# Shaping an antibody against ClpS

How can an antibody grip a surface that mixes oily side chains with charged ones? Nonpolar groups favor close packing away from water, while charged groups need water or a polar partner. This site on ClpS, an adapter protein of the ATP-dependent Clp protease from Rhizobiaceae, presents both kinds. None of the binders here has been made or assayed; all structures and outcomes are computed.

Target sequence: MANDTTLKPTTKPKLERPKLYKVMLLNDDYTPREFVIMVLKAVFRMSEEAGYRVMMTAHKMGTSVVMVAAKDIAETKAQEAVDLAKAADFPLMFITEPEE

Starting antibody Fv: VH: QVQLQQSDAELVKPGASVKISCKASGYTYTSRYMHWAKQKPEQGLEWIGYIDFRNGETKYNEKFKGKATLTADKSSSTAYMQLNSLTSEDSAVYFCKRSVKSHWGQGTTLTVSS VL: DIQMTQSPASLSVSVGETVTITCRASENVKFVVAWYQQKQGKSPQLLVYAALLLGDGVPSRFSGSGSGTQYSLKINSLQSEDFGSYYCQHLGNDPSTFGGGTRLEIK

Modelled complex:
Amino acid sequence: MANDTTLKPTTKPKLERPKLYKVMLLNDDYTPREFVIMVLKAVFRMSEEAGYRVMMTAHKMGTSVVMVAAKDIAETKAQEAVDLAKAADFPLMFITEPEE
Amino acid sequence: QVQLQQSDAELVKPGASVKISCKASGYTYTSRYMHWAKQKPEQGLEWIGYIDFRNGETKYNEKFKGKATLTADKSSSTAYMQLNSLTSEDSAVYFCKRSVKSHWGQGTTLTVSS
Amino acid sequence: DIQMTQSPASLSVSVGETVTITCRASENVKFVVAWYQQKQGKSPQLLVYAALLLGDGVPSRFSGSGSGTQYSLKINSLQSEDFGSYYCQHLGNDPSTFGGGTRLEIK
């Protein structure tokens, strides 16, 4: 008889949280401190004080979190910073990884 | 102490080729990129391209593709630019430049005389 | 290609004056701008890189500023050794391009 088994939604739609990504500054021994701080201020809109703390954390721990954002924003900002370092021919590196 | 030393001035005939060298010395940090630029008398600067000492990758201004060939010898820290099929329009001073701290070579004057 | 429109093309000023030279990029170059000084018969020398940072040994009377498409080089309290030609360059896209240059002459 009725195969009017309408496909019921199995569950209520879940509210999906946007997946967030960290932008990470990697320490290196060659890039001048003034350049690192300029990048953090110009690309990531940090205060000079916050930029100094991020730089010092990378120096001490090997890496430092610069920002947390949606994937496209995080990748765009990381690439902007890397391109600026490439133009100046410094090995300064920013990477992205999932926050989880 | 940091220097980019270019080869001597060249006087050549149309149709010839020339190879200009640029040797880097005195650096404590070896940058990857060597750039080249052209400047005709009383004119501005034109970017020719770069070579990456690490992997040999090159990039060229489209105007100079086929005209210029960039190579490098990592062991001697020397970059080379060969210019082919020379005409009077190639008469200029040619500069090499490292990007880190933007040191420039002294320039190599090329005169193509028919 | 990104074009760099540099102005003024020439400038006649006296020692002690403040000078500003500008470059307008045809699109956002995101601070990837350098400024050079060139004396007649000499190689260019770096003044400013990454739009904002002074090169080694460059006097503090020089400064760079700008963002996006508008960048400037400022020379405070001009000295006699500052006369010559000035060029901007973007390095953020292939091909890199130079501005047309600014000849700075003594009045």

Numbering runs sequentially along each chain. The light chain mainly faces the target's helices, including F35, M38, E80 and L84, while the heavy chain gathers around the target's loop residue D89. Each design alters the template, meaning the best design so far, and is compared with it.

## Heavy-chain V100A

Problem: What does trimming valine to alanine do in CDR-H3?

Solution: Predicted binding is stronger, and V100A enters the template. Valine packs against target D89, whereas alanine makes a backbone-to-backbone hydrogen bond with target A88. Heavy-chain S99 also gains packing against A88. Removing the branched side chain may let the two backbones approach.

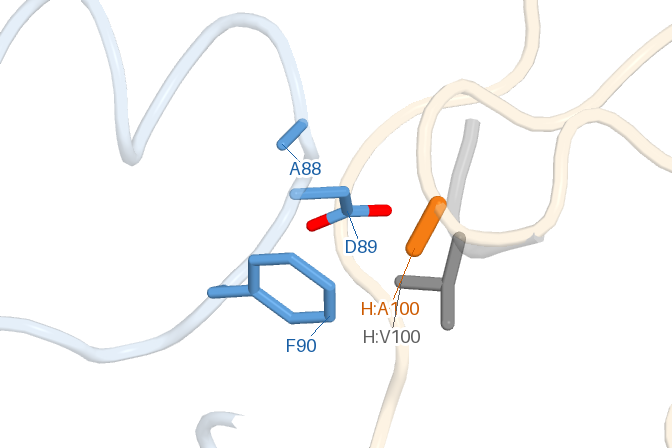
Heavy-chain V100A, with the old side chain gray, the new one orange, and target A88, D89 and F90 blue. These views use one predicted model apiece and draw its polar contacts as dashes; the text goes by what most predictions agree on, which may be fewer bonds.

## Light-chain V32N

Problem: How does a polar amide fare in place of this CDR-L1 valine?

Solution: The change is predicted to stabilize the complex and is carried forward. Both residues pack against target L84 and A87, so the contacts do not explain the gain.

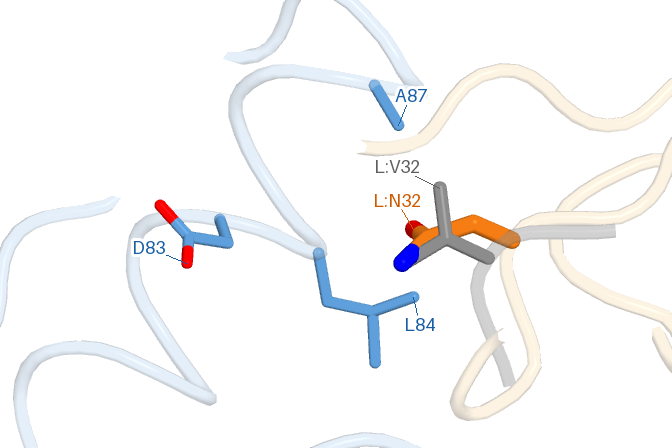
Light-chain V32N beside target D83, L84 and A87.

## Heavy-chain K101W

Problem: What follows when a CDR-H3 lysine becomes tryptophan?

Solution: This is a poorer predicted binder, so lysine stays. Lysine only grazes target P32 and F90. Tryptophan packs against target A87 and A88 and hydrogen-bonds to the A87 backbone, but light-chain N32 loses its packing on A87. The large ring may gain its place at a neighbor's expense.

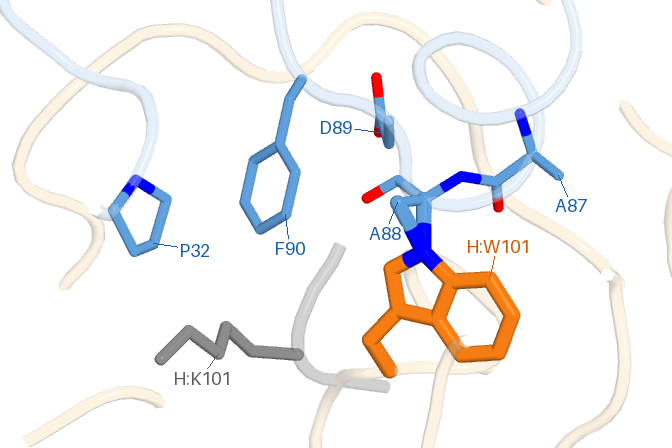
Heavy-chain K101W with target P32, A87, A88, D89 and F90.

## Light-chain L52G

Problem: What is the effect of removing this CDR-L2 side chain?

Solution: Predicted binding is weaker, and the template keeps leucine. Leucine rests against target M38, a natural nonpolar partner, while glycine makes no lasting contact. The lost packing probably accounts for the cost, and glycine may also loosen the loop.

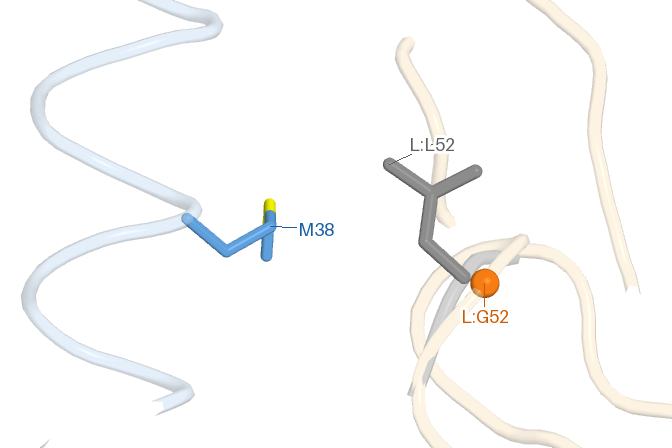
Light-chain L52G near target M38.

## Light-chain G92N+N93K

Problem: What do an amide and a positive charge bring to CDR-L3?

Solution: The pair is predicted to be harmless, with no clear gain, and is not kept. Position 92 has no stable target contact either way, and lysine gives up the faint touch of N93 on target D83. The salt bridge from light-chain K30 to target E80 also disappears, suggesting that it is dispensable.

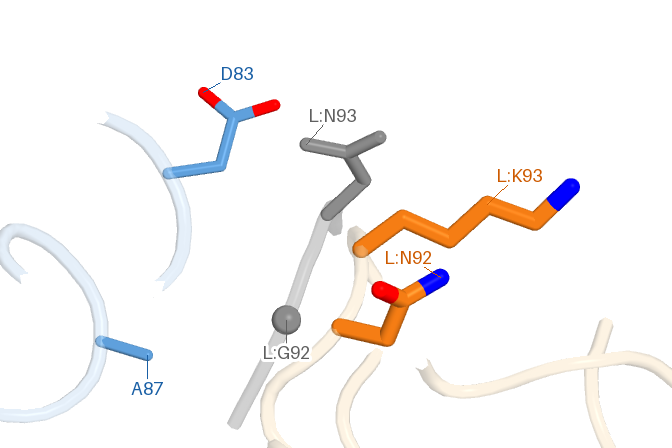
Light-chain G92N+N93K with target D83 and A87.

## Light-chain N32L+L54F

Problem: How do leucine in CDR-L1 and phenylalanine in CDR-L2 fare together?

Solution: They are predicted to diminish binding sharply and are dropped. L32 still packs against target L84 and A87, while F54 loses leucine's slight contact with target E34. Farther away, heavy-chain Y33 loses its packing and backbone hydrogen bond with target D89, and light-chain K30 loses its salt bridge. A new salt bridge from heavy-chain R98 to D89 apparently cannot compensate. Neither change can be blamed alone.

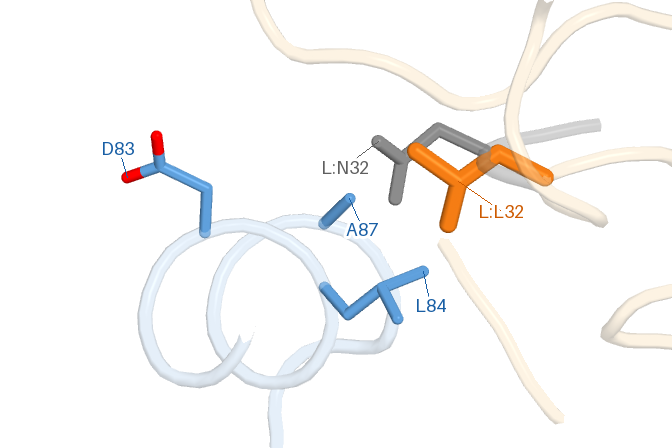
Light-chain N32L beside target D83, L84 and A87.

## Light-chain L53W

Problem: What happens when this CDR-L2 leucine grows into tryptophan?

Solution: Predicted binding is much weaker, so leucine remains. Leucine packs against target F35 and M38; tryptophan keeps M38 but trades F35 for the acidic E34. Heavy-chain A100 gains a backbone hydrogen bond with target A87, while heavy-chain Y33 loses its hold on target D89. A poor fit here may shift the whole antibody.

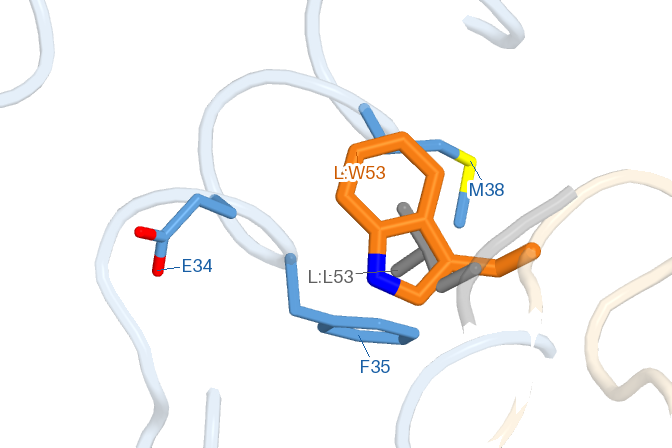
Light-chain L53W with target E34, F35 and M38.

## Light-chain A50P+G92L

Problem: What comes of proline in CDR-L2 combined with leucine in CDR-L3?

Solution: The pair is predicted to destabilize the complex greatly and is discarded. Proline retains alanine's packing on target F35 and M38 and adds L84, while position 92 stays out of steady contact. Heavy-chain A100 and K101 and light-chain Y49 gain contacts, but heavy-chain Y33 releases target D89 and light-chain N32 leaves target A87. The rigid proline may reseat the interface, although its effect is not isolated.

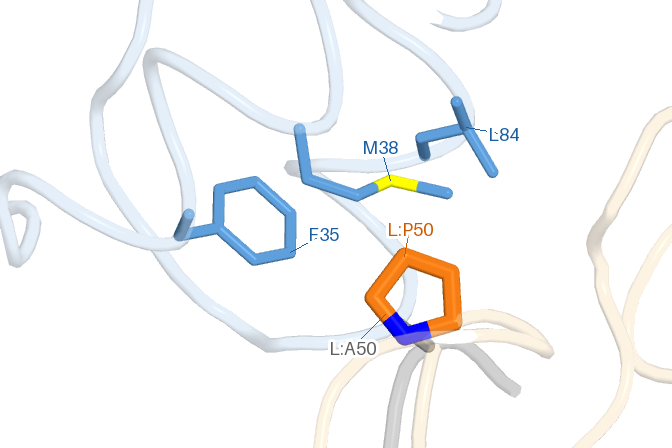
Light-chain A50P with target F35, M38 and L84.

## Light-chain Y49W

Problem: How does swapping one aromatic for another play out at this framework position?

Solution: The result is a far poorer predicted binder, and tyrosine stays. Both rings pack against target F35 and F90, and tryptophan also reaches A88. The salt bridge from light-chain K30 to target E80 is lost, but G92N+N93K tolerates that loss. The contacts leave the drop unexplained; the larger ring may fit awkwardly.

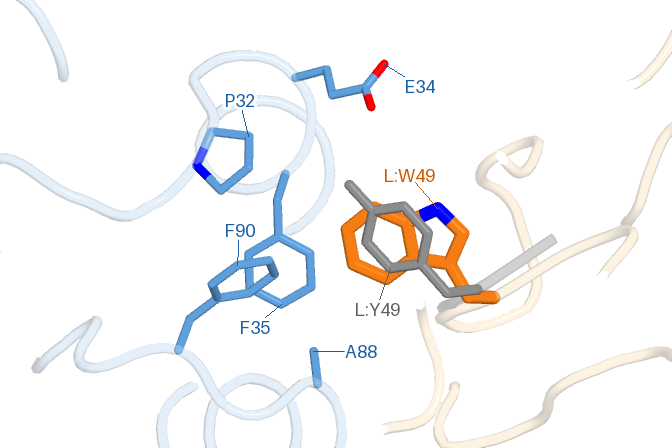
Light-chain Y49W among target P32, E34, F35, A88 and F90.

## Heavy-chain S31G + light-chain L91H

Problem: What results from glycine in CDR-H1 together with histidine in CDR-L3?

Solution: Predicted binding is about the same, and the template stands. Glycine gives up serine's hydrogen bond to target D89, while histidine replaces leucine's packing on target A87 with a hydrogen bond to its backbone. Light-chain K30 lets go of target E80, and light-chain N32 of target L84. Gains and losses may cancel, or each may be small.

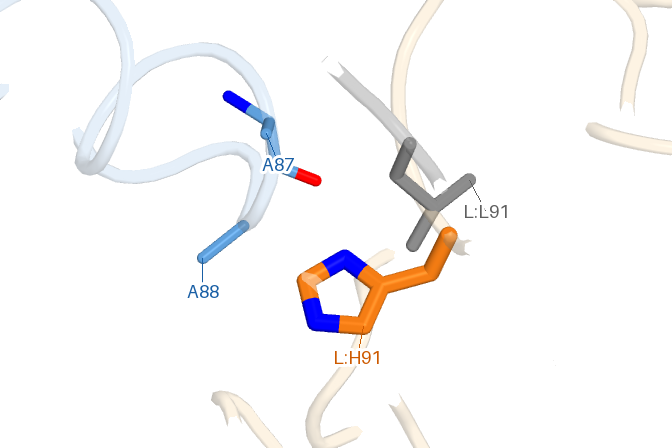
Light-chain L91H near target A87 and A88.

## Heavy-chain S99G

Problem: What does reducing this CDR-H3 serine to glycine do?

Solution: The change is predicted to be harmless but no help, and serine is retained. Serine packs against target D89, which glycine merely brushes. That packing seems to contribute little.

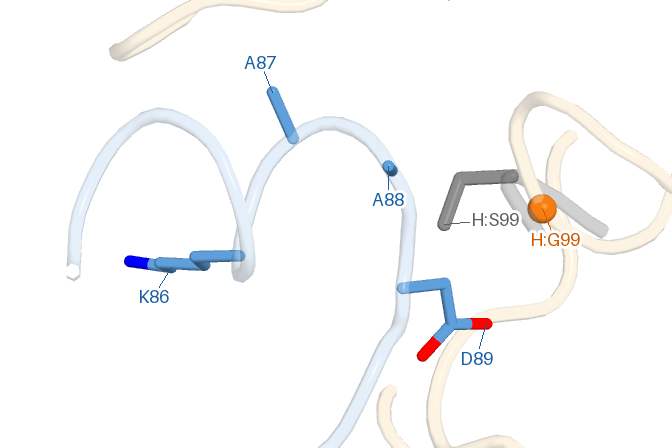
Heavy-chain S99G with target K86, A87, A88 and D89.

## Heavy-chain Y33D

Problem: How does an acid fare in place of this CDR-H1 tyrosine?

Solution: It is predicted to be harmful and is not adopted. Tyrosine packs against target K86 and D89 and makes a backbone hydrogen bond with D89. Aspartate holds neither, perhaps because it is short and repelled by D89. Heavy-chain A100 and light-chain Y49 gain contacts with target A87 and A88, respectively, while light-chain N32 loses A87.

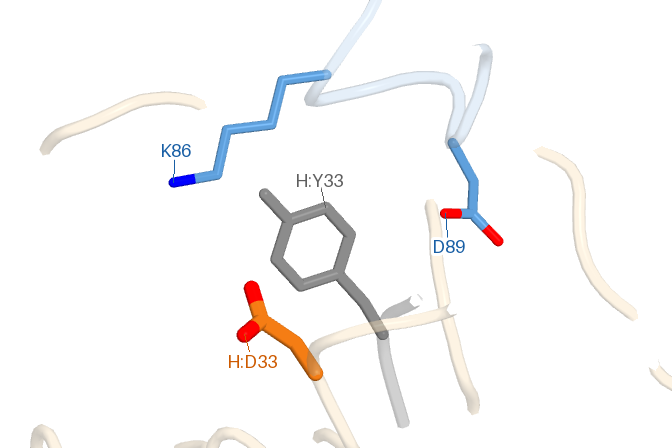
Heavy-chain Y33D near target K86 and D89.

## Heavy-chain T30S

Problem: What is the effect of removing a methyl group from this CDR-H1 threonine?

Solution: Predicted binding is essentially unchanged, and threonine stays. It packs against target Y30 and P91, whereas serine has no persistent contact. This part of the interface appears to bear little load.

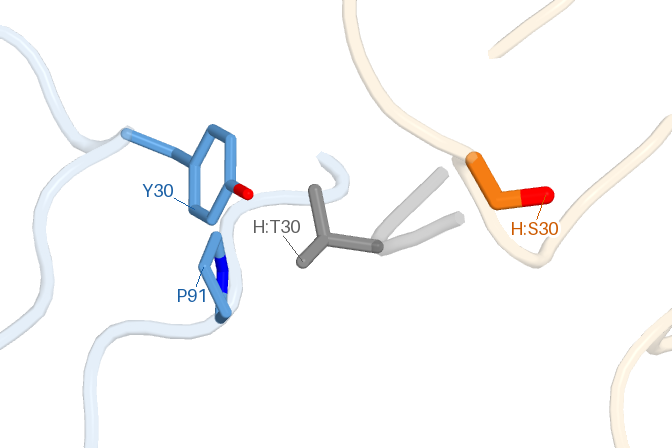
Heavy-chain T30S with target Y30 and P91.

## Heavy-chain S31A + light-chain L53K

Problem: What happens with alanine in CDR-H1 and lysine in CDR-L2?

Solution: The pair is predicted to be very harmful and is set aside. No reliable bound arrangement emerges, so the new contacts are unknown. In the template, S31 hydrogen-bonds to target D89 and L53 packs against target F35 and M38. A charge on that oily patch is the likelier culprit, since the design containing S31G tolerates losing the hydrogen bond, but the two changes are not separated.

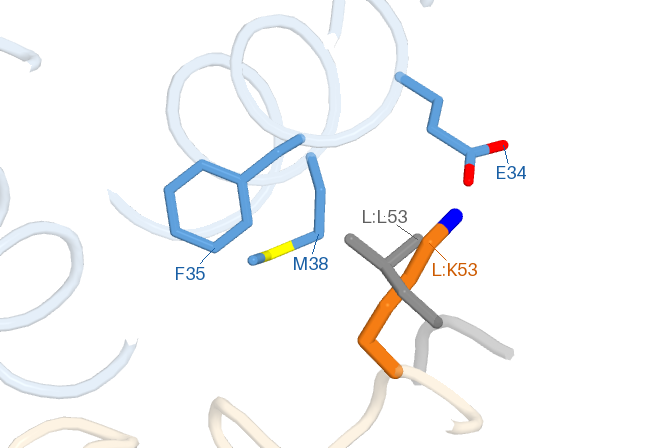
Light-chain L53K with target E34, F35 and M38.

## Light-chain F31H

Problem: How does a smaller, more polar ring perform in CDR-L1?

Solution: The change is predicted to leave binding about where it was and is not kept. Phenylalanine packs against target A42 and L84, while histidine keeps only A42. The salt bridge between light-chain K30 and target E80 is lost as well, again without evident cost.

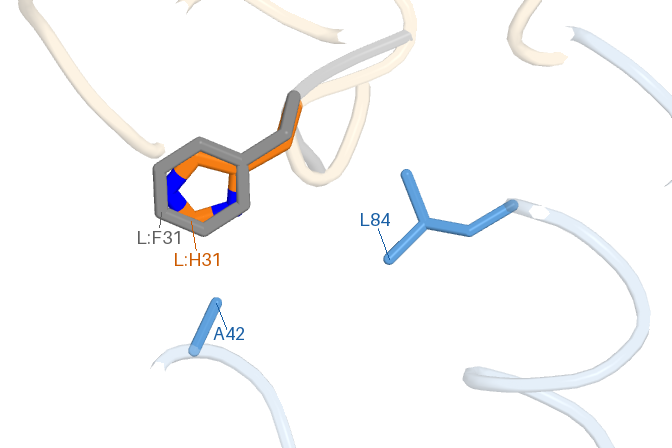
Light-chain F31H beside target A42 and L84.

## Light-chain F31W+G92F

Problem: What do tryptophan in CDR-L1 and phenylalanine in CDR-L3 do together?

Solution: They are predicted to boost binding, and both join the template. Tryptophan keeps the packing on target A42 and L84 and extends it to M38 and V43, a nonpolar surface well suited to a broad ring. F92, like glycine, makes no sustained target contact. The contacts point toward W31, but an indirect contribution from F92 cannot be excluded.

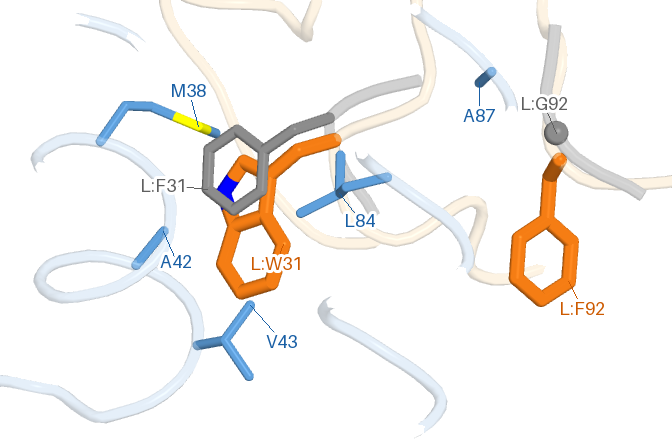
Light-chain F31W+G92F with target M38, A42, V43, L84 and A87.

## Heavy-chain K101W+S102E

Problem: How does tryptophan in CDR-H3 fare with a glutamate next to it?

Solution: Predicted binding is far weaker, and neither change is kept. Tryptophan replaces lysine's packing on target F90 with packing on A87 and A88 and a hydrogen bond to the A87 backbone. Position 102 has no steady target contact before or after. K101W alone is also predicted to be harmful, but in an earlier template, so the larger drop cannot be assigned to glutamate with certainty.

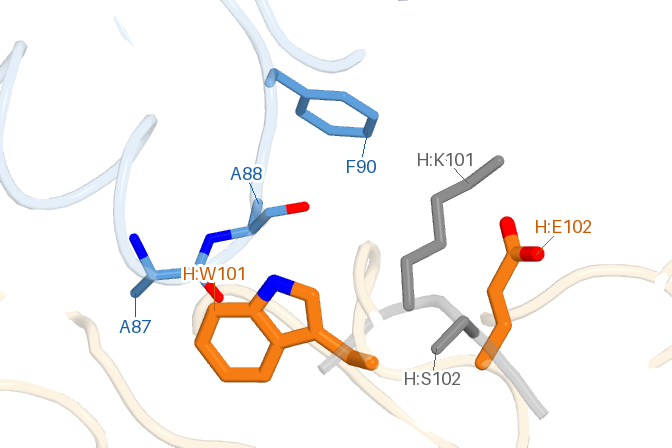
Heavy-chain K101W+S102E with target A87, A88 and F90.

## What this target wants

The best design combines heavy-chain V100A with light-chain F31W+V32N+G92F. It is a far better predicted binder than the start, and its interface is modelled with confidence.

Final sequence: VH: QVQLQQSDAELVKPGASVKISCKASGYTYTSRYMHWAKQKPEQGLEWIGYIDFRNGETKYNEKFKGKATLTADKSSSTAYMQLNSLTSEDSAVYFCKRSAKSHWGQGTTLTVSS VL: DIQMTQSPASLSVSVGETVTITCRASENVKWNVAWYQQKQGKSPQLLVYAALLLGDGVPSRFSGSGSGTQYSLKINSLQSEDFGSYYCQHLFNDPSTFGGGTRLEIK

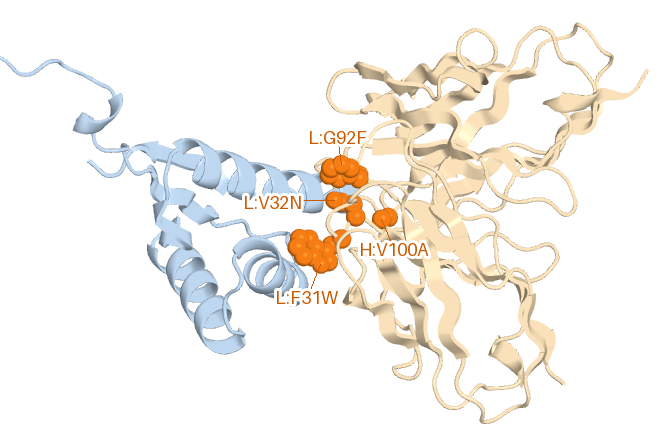
The whole final complex, with the target pale blue, the binder pale orange, and side chains that differ from the start as orange spheres.

Against the target's nonpolar patch of F35, M38 and F90, the predictions favor light-chain Y49, a small A50, and leucines at 52 and 53. Target M38, A42, V43 and L84 accommodate a broad aromatic at light-chain 31, with W31 favored in combination with F92. At light-chain 32, facing target L84 and A87, asparagine is preferred to valine.

Around target D89, the predictions favor heavy-chain Y33, whose hold on that residue is missing from several poorer designs. They also favor a small alanine at heavy-chain 100 and lysine over tryptophan at 101. Heavy-chain T30 and S99 and the light-chain K30 salt bridge to target E80 appear less important.

The predictions argue against tryptophan at light-chain 49 or 53, glycine at light-chain 52, and aspartate at heavy-chain 33. Proline at light-chain 50, lysine at light-chain 53 and light-chain N32L+L54F are suspect too, though seen only in paired changes. Overall, the predictions favor added contacts that leave both the nonpolar packing and the hold on target D89 in place.